Nanobody variants against an oxidoreductase

The target is an oxidoreductase with this sequence: MTKIWKEGGFVNDDPWVVETEEVKAGSNEKAILGLDAFLEQAAGGASGLGVLIAPADDVTRLAPHLDRIALVALGFPAFNDGRAFSHASLLRSRLGFEGEVRAVGDVLIDQIPLMLRCGVDSFAVTNATAIKMLSEGRLPGIANHYQPTAKPSTDAKSYSWRRVS

The starting nanobody, numbered sequentially rather than by an antibody scheme, is: QLQLVESGGGLVQPGGSLRLSCEASGFTFGFTIEAWYRQAPGKQRELVALIYSDGGTIYADSVKGRFTISRDNAKNTVYLQMNSLRPEDTAIYYCAKYVIYYDRLPEVYWGKGTPVTVSS

All structures and binding outcomes here are computed predictions, and none is measured in an experiment.

Problem 1. In the binder's CDR3, Tyr101 makes a backbone hydrogen bond to target Arg94. How does Y101D compare with the starting design, which serves as the template?

Solution. It scores below the template. The hydrogen bond is lost, and Asp101 only grazes Arg94 despite their opposite charges. The tyrosine ring may help hold the backbone in position for that bond.

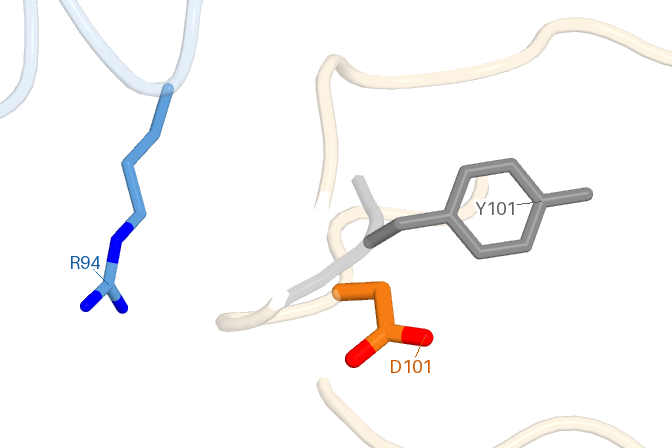
Y101D beside target Arg94, with the old side chain gray, the new one orange and target residues blue. The close-ups each come from a single predicted structure, whose polar contacts are dashed; a bond that most other predictions lack is treated as absent in the text.

Problem 2. Binder Asp54, in CDR2, forms a salt bridge with target Arg61. What happens when D54Q removes its charge?

Solution. The prediction is essentially unchanged, and the template stays. Gln54 has no lasting contact with the target, so the salt bridge seems to add little, as is common for charge pairs exposed to water.

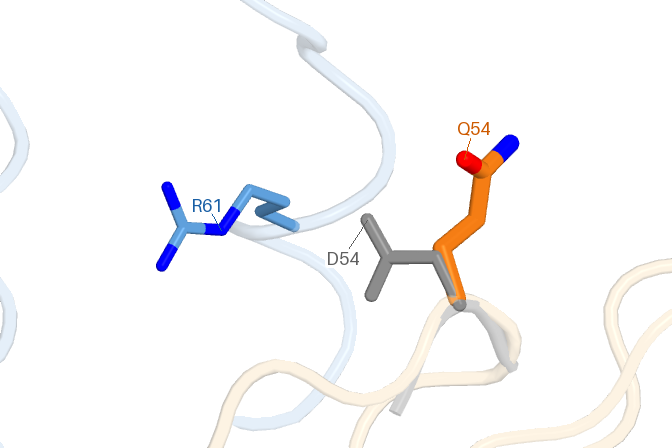
D54Q shown with target Arg61.

Problem 3. In the binder's CDR3, Tyr98 rests against target Pro64 and Trp161, and Tyr109 against target Val164. How do Y98R and Y109N fare together?

Solution. The pair comes out far behind in the prediction, with no reliable placement on the target. Exchanging two aromatic rings for charged and polar groups probably costs nonpolar packing, but neither edit can be blamed alone.

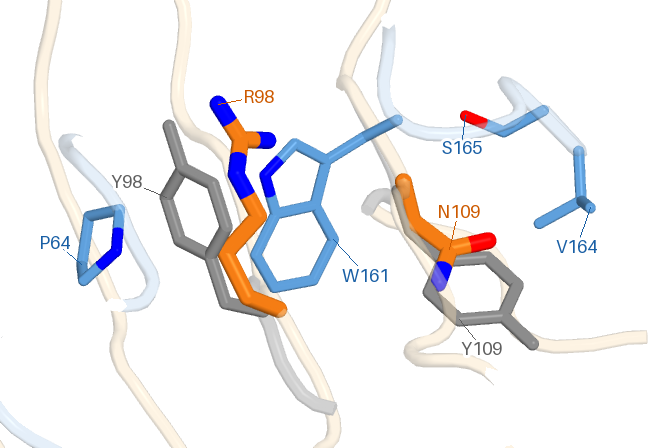
Y98R and Y109N overlaid on the template's pose, with target Pro64, Trp161, Val164 and Ser165.

Problem 4. This round combines D54Y, at the binder's salt bridge to target Arg61, with Y98R, at its contact with target Pro64 and Trp161. What follows?

Solution. The modelled interface deteriorates sharply, and the binder's position becomes uncertain. Y98R is shared with the previous round, which suggests that a charge suits this nonpolar patch poorly, although it is not tested alone.

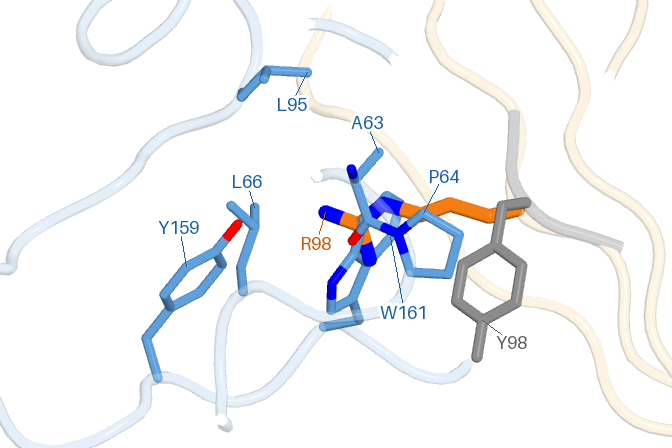
Y98R on the template's pose, among target Ala63, Pro64, Leu66, Leu95, Tyr159 and Trp161.

Problem 5. Binder Tyr52, in CDR2, lies against target Arg61 and hydrogen bonds to its backbone. What does Y52V do?

Solution. It is predicted to weaken binding greatly, and no dependable complex emerges. Valine is short and has no hydroxyl, so it probably gives up the packing as well as the hydrogen bond.

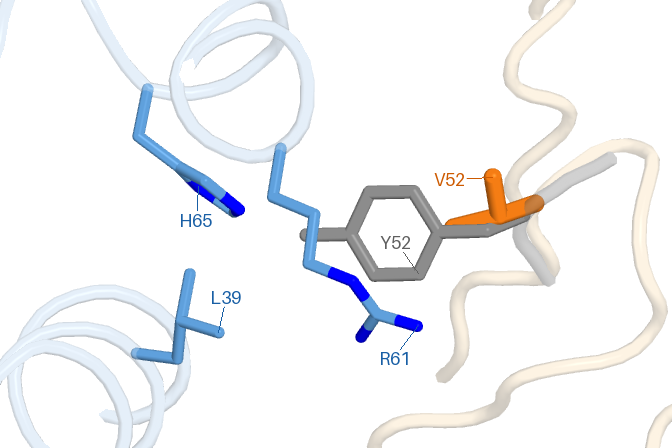
Y52V on the template's pose, near target Leu39, Arg61 and His65.

Problem 6. How does Y101Q fare, putting a neutral amide where the binder makes its backbone hydrogen bond to target Arg94?

Solution. It comes out behind in the prediction. Gln101 loses the bond and scarcely reaches Arg94, although binder Ile100 now packs there. Since aspartate and glutamine both fall short, the missing ring is a likelier cause than charge.

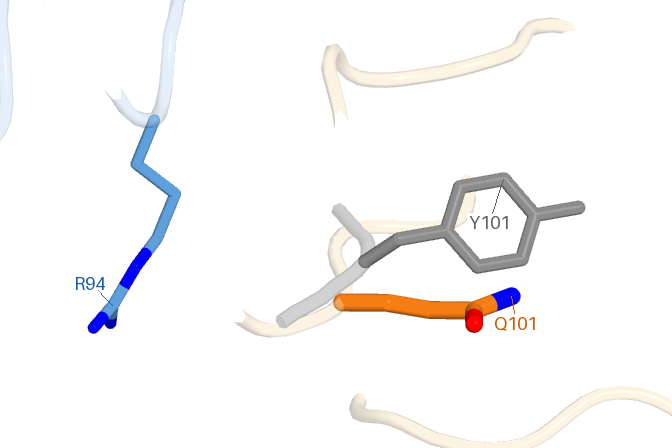
Y101Q beside target Arg94.

Problem 7. Binder Tyr102, in CDR3, only brushes target Arg94. What is the effect of Y102W?

Solution. The variant scores about level with the template and is not carried forward. The larger ring does pack against Arg94, but that added contact brings no evident advantage.

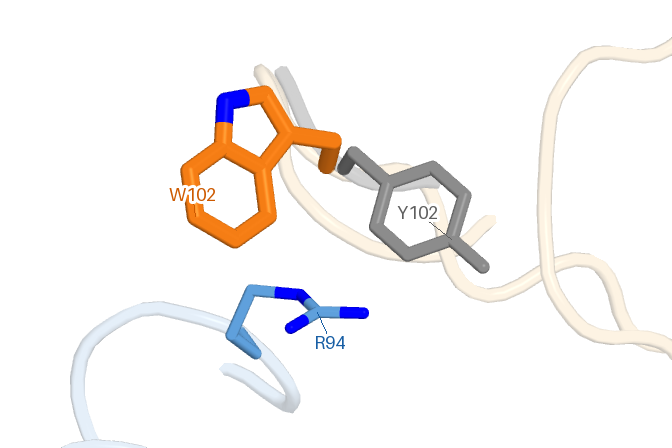
Y102W shown with target Arg94.

Problem 8. Binder Tyr52 contacts target Arg61, while binder Glu107, in CDR3, forms a salt bridge with target Arg162. What comes of Y52V with E107I?

Solution. The variant scores far below the template and has no trustworthy docked arrangement. Y52V alone already does this, so the round says little about Glu107.

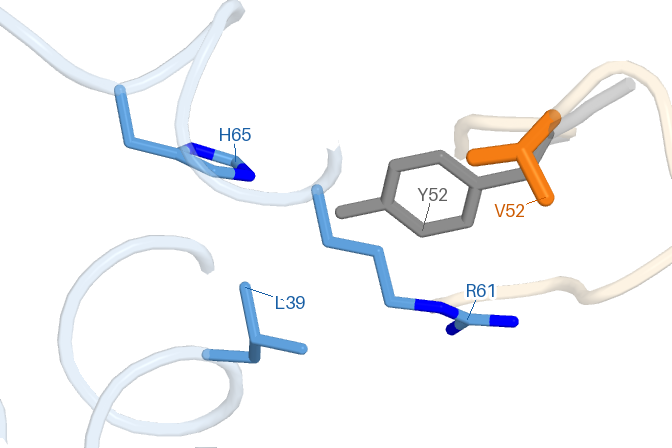
Y52V overlaid on the template's pose, with target Leu39, Arg61 and His65.

Problem 9. Binder Ile100, in CDR3, sits against target Ala63 and Leu95. How does I100F compare?

Solution. The modelled interface deteriorates severely, leaving the new contacts uncertain. Both side chains are hydrophobic, so shape is the likely issue: a broad, rigid ring may not fit where isoleucine does.

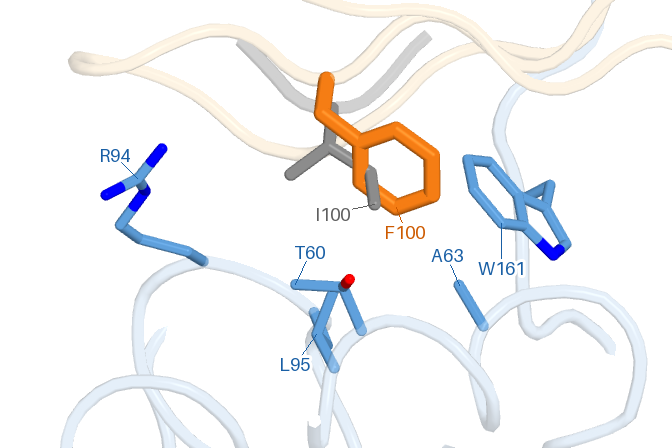
I100F among target Thr60, Ala63, Arg94, Leu95 and Trp161.

Problem 10. Y52L puts leucine in place of the binder ring that packs against target Arg61 and bonds to its backbone. What is the result?

Solution. It falls far behind in the prediction, without a settled position on the target. Leucine is larger than valine yet also fares badly, suggesting that this site needs tyrosine's ring, its hydroxyl or both.

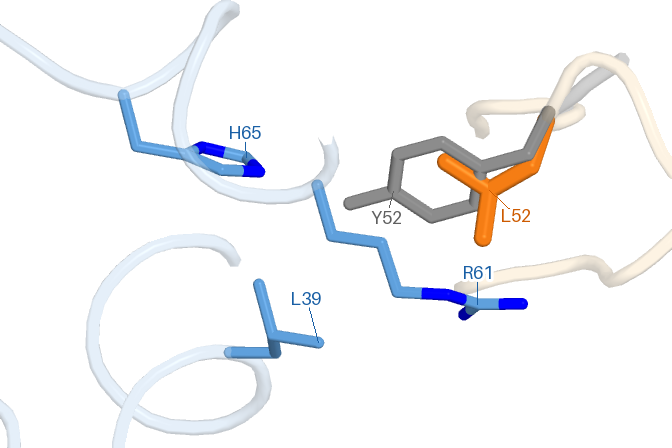
Y52L on the template's pose, near target Leu39, Arg61 and His65.

Problem 11. Binder Val108, in CDR3, has only glancing contact with the target stretch from Trp161 to Val164. What does V108D do?

Solution. Binding is predicted to weaken greatly, and the binder cannot be placed reliably. Such faint contacts do not explain the loss. Valine may support the loop's own shape in a way that charged aspartate cannot.

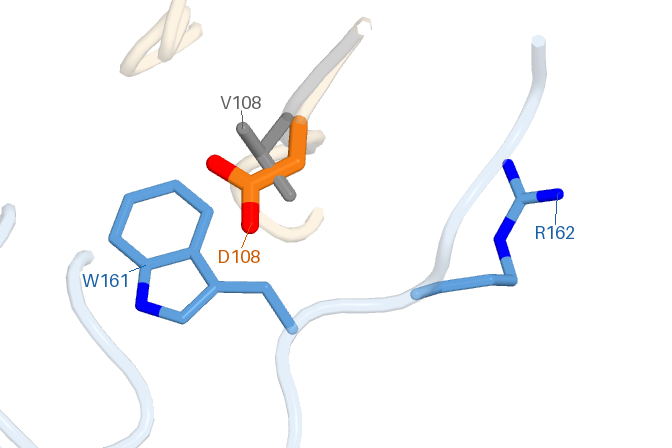
V108D on the template's pose, beside target Trp161 and Arg162.

Problem 12. Y98M replaces the binder ring lying against target Pro64 and Trp161 with a flexible, nonpolar chain. How does it fare?

Solution. The modelled interface improves, and this variant becomes the template. Met98 keeps both contacts and adds target Ala63 and Tyr159. Binder Tyr37 now meets target Trp161 and binder Tyr52 meets target Pro64, though binder Asp54 approaches the like charge of target Asp58. Methionine may adapt to the patch and let its neighbors settle closer.

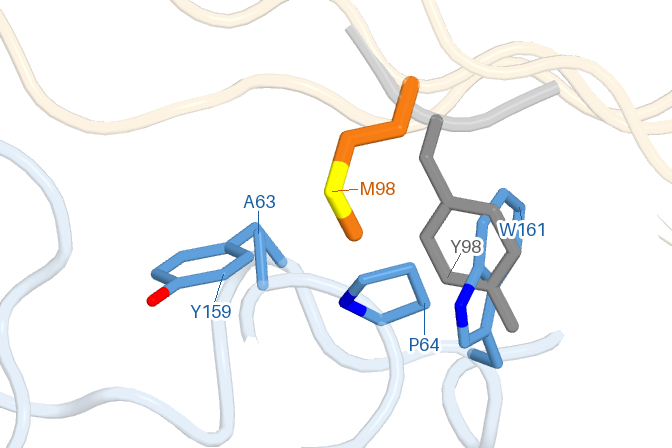
Y98M among target Ala63, Pro64, Tyr159 and Trp161.

Problem 13. Binder Gly56, in CDR2, hardly reaches target Arg61. What happens when G56A is added to the Met98 template?

Solution. It scores above the template and is carried forward. Ala56 still only skims Arg61, so direct contact does not explain the gain. Binder Phe31 picks up target Thr60, binder Asp54 is no longer close to target Asp58, and binder Met98 and Pro106 lose target Tyr159. Alanine may stiffen CDR2 and shift the fit.

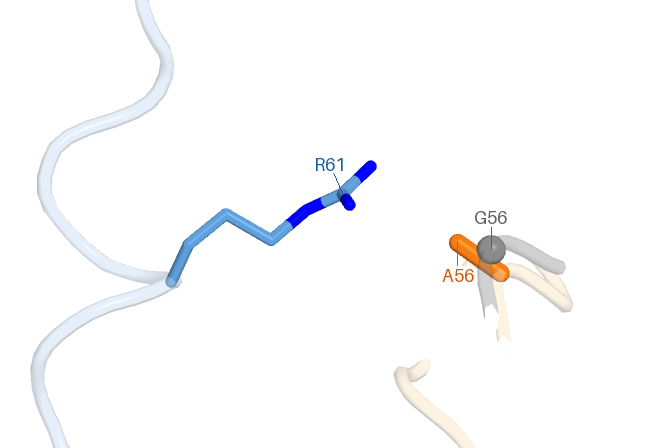
G56A beside target Arg61.

Problem 14. The template now carries Met98 and Ala56, and its Pro106, in CDR3, rests against target Leu95. What does P106M do?

Solution. It comes out far behind in the prediction, with no dependable bound arrangement, and is set aside. In this setting, the longer side chain may crowd its neighbors, or the loop may miss proline's rigidity.

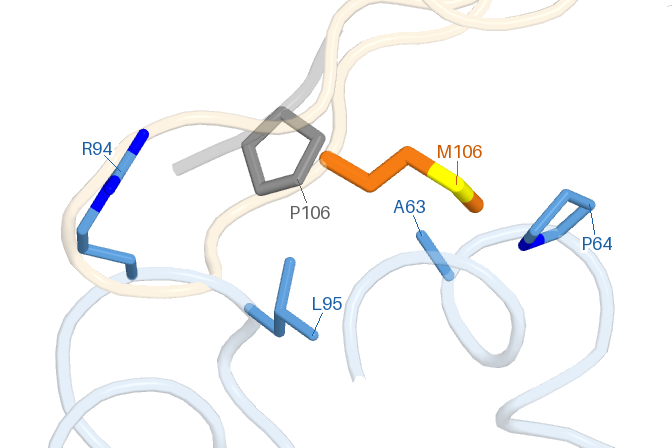
P106M on the template's pose, with target Ala63, Pro64, Arg94 and Leu95.

Problem 15. In the same template, binder Met98 touches target Ala63 and Pro64, and binder Pro106 touches target Leu95. How do M98Y and P106M fare together?

Solution. The pair is predicted to strengthen binding and is kept. Tyr98 lies against Pro64, while Met106 packs against Ala63 and Leu95 and forms a backbone-to-backbone hydrogen bond with target Arg94. Binder Ile100 gains target Thr60 and binder Leu105 gains Arg94, while binder Tyr52 loses Pro64.

This variant differs from the previous round's only at position 98, so the effect of Met106 depends on that partner. Two methionines may compete for the space around Ala63, whereas tyrosine may leave room or brace the loop. Replacing proline also frees a backbone NH, which could account for the new bond.

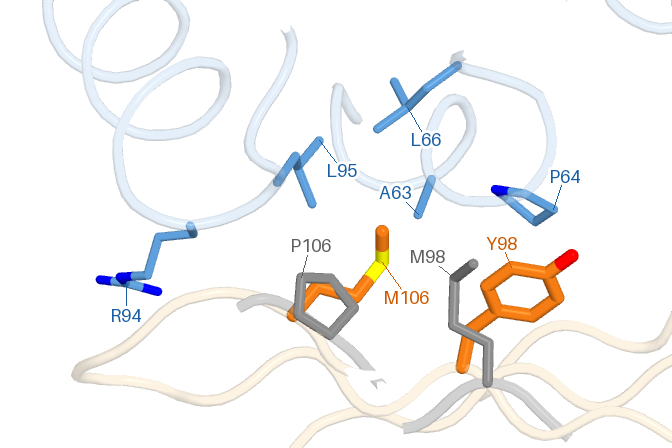
P106M and M98Y among target Ala63, Pro64, Leu66, Arg94 and Leu95.

The best design of the series differs from the start by G56A and P106M, with tyrosine back at position 98. It scores far above the start, and its interface is predicted with confidence. Its sequence is: QLQLVESGGGLVQPGGSLRLSCEASGFTFGFTIEAWYRQAPGKQRELVALIYSDGATIYADSVKGRFTISRDNAKNTVYLQMNSLRPEDTAIYYCAKYVIYYDRLMEVYWGKGTPVTVSS

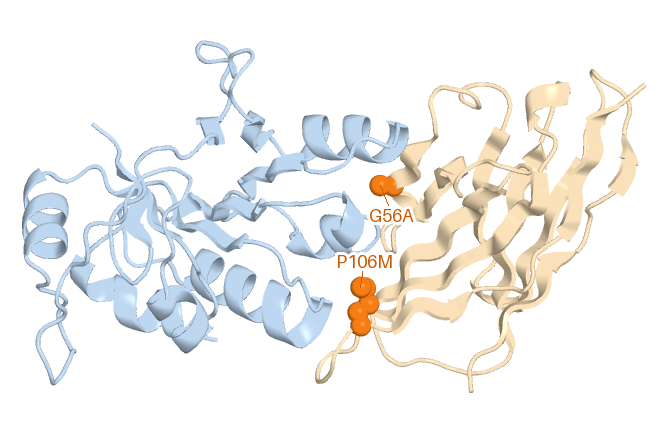
The whole final complex, with the target pale blue, the binder pale orange and the side chains that differ from the start as orange spheres.

The predictions favor a binder that covers two target stretches, Thr60 to His65 and Ser93 to Leu95, with nonpolar packing and hydrogen bonds involving the backbone. At the first, binder Tyr52 bonds to the backbone of target Arg61 and to His65, while binder Ile33, Leu50 and Tyr98 surround target Pro64. Binder Ile100 and Met106 bridge target Ala63 and Leu95. At the second, binder Tyr101 and Met106 bond to target Arg94, with binder Leu105 packed alongside. The binder's framework Leu47 and CDR2 Ile58 add contacts with target Ala43 and Leu39, respectively.

On the binder, the predictions favor tyrosine at 52 and 101, isoleucine at 100, alanine over glycine at 56, and an uncharged packing residue at 98 chosen together with 106. They disfavor valine or leucine at 52, phenylalanine at 100, aspartate or glutamine at 101, aspartate at 108, methionine at both 98 and 106, and probably arginine at 98. Keeping the salt bridge at 54 or enlarging the ring at 102 makes little predicted difference.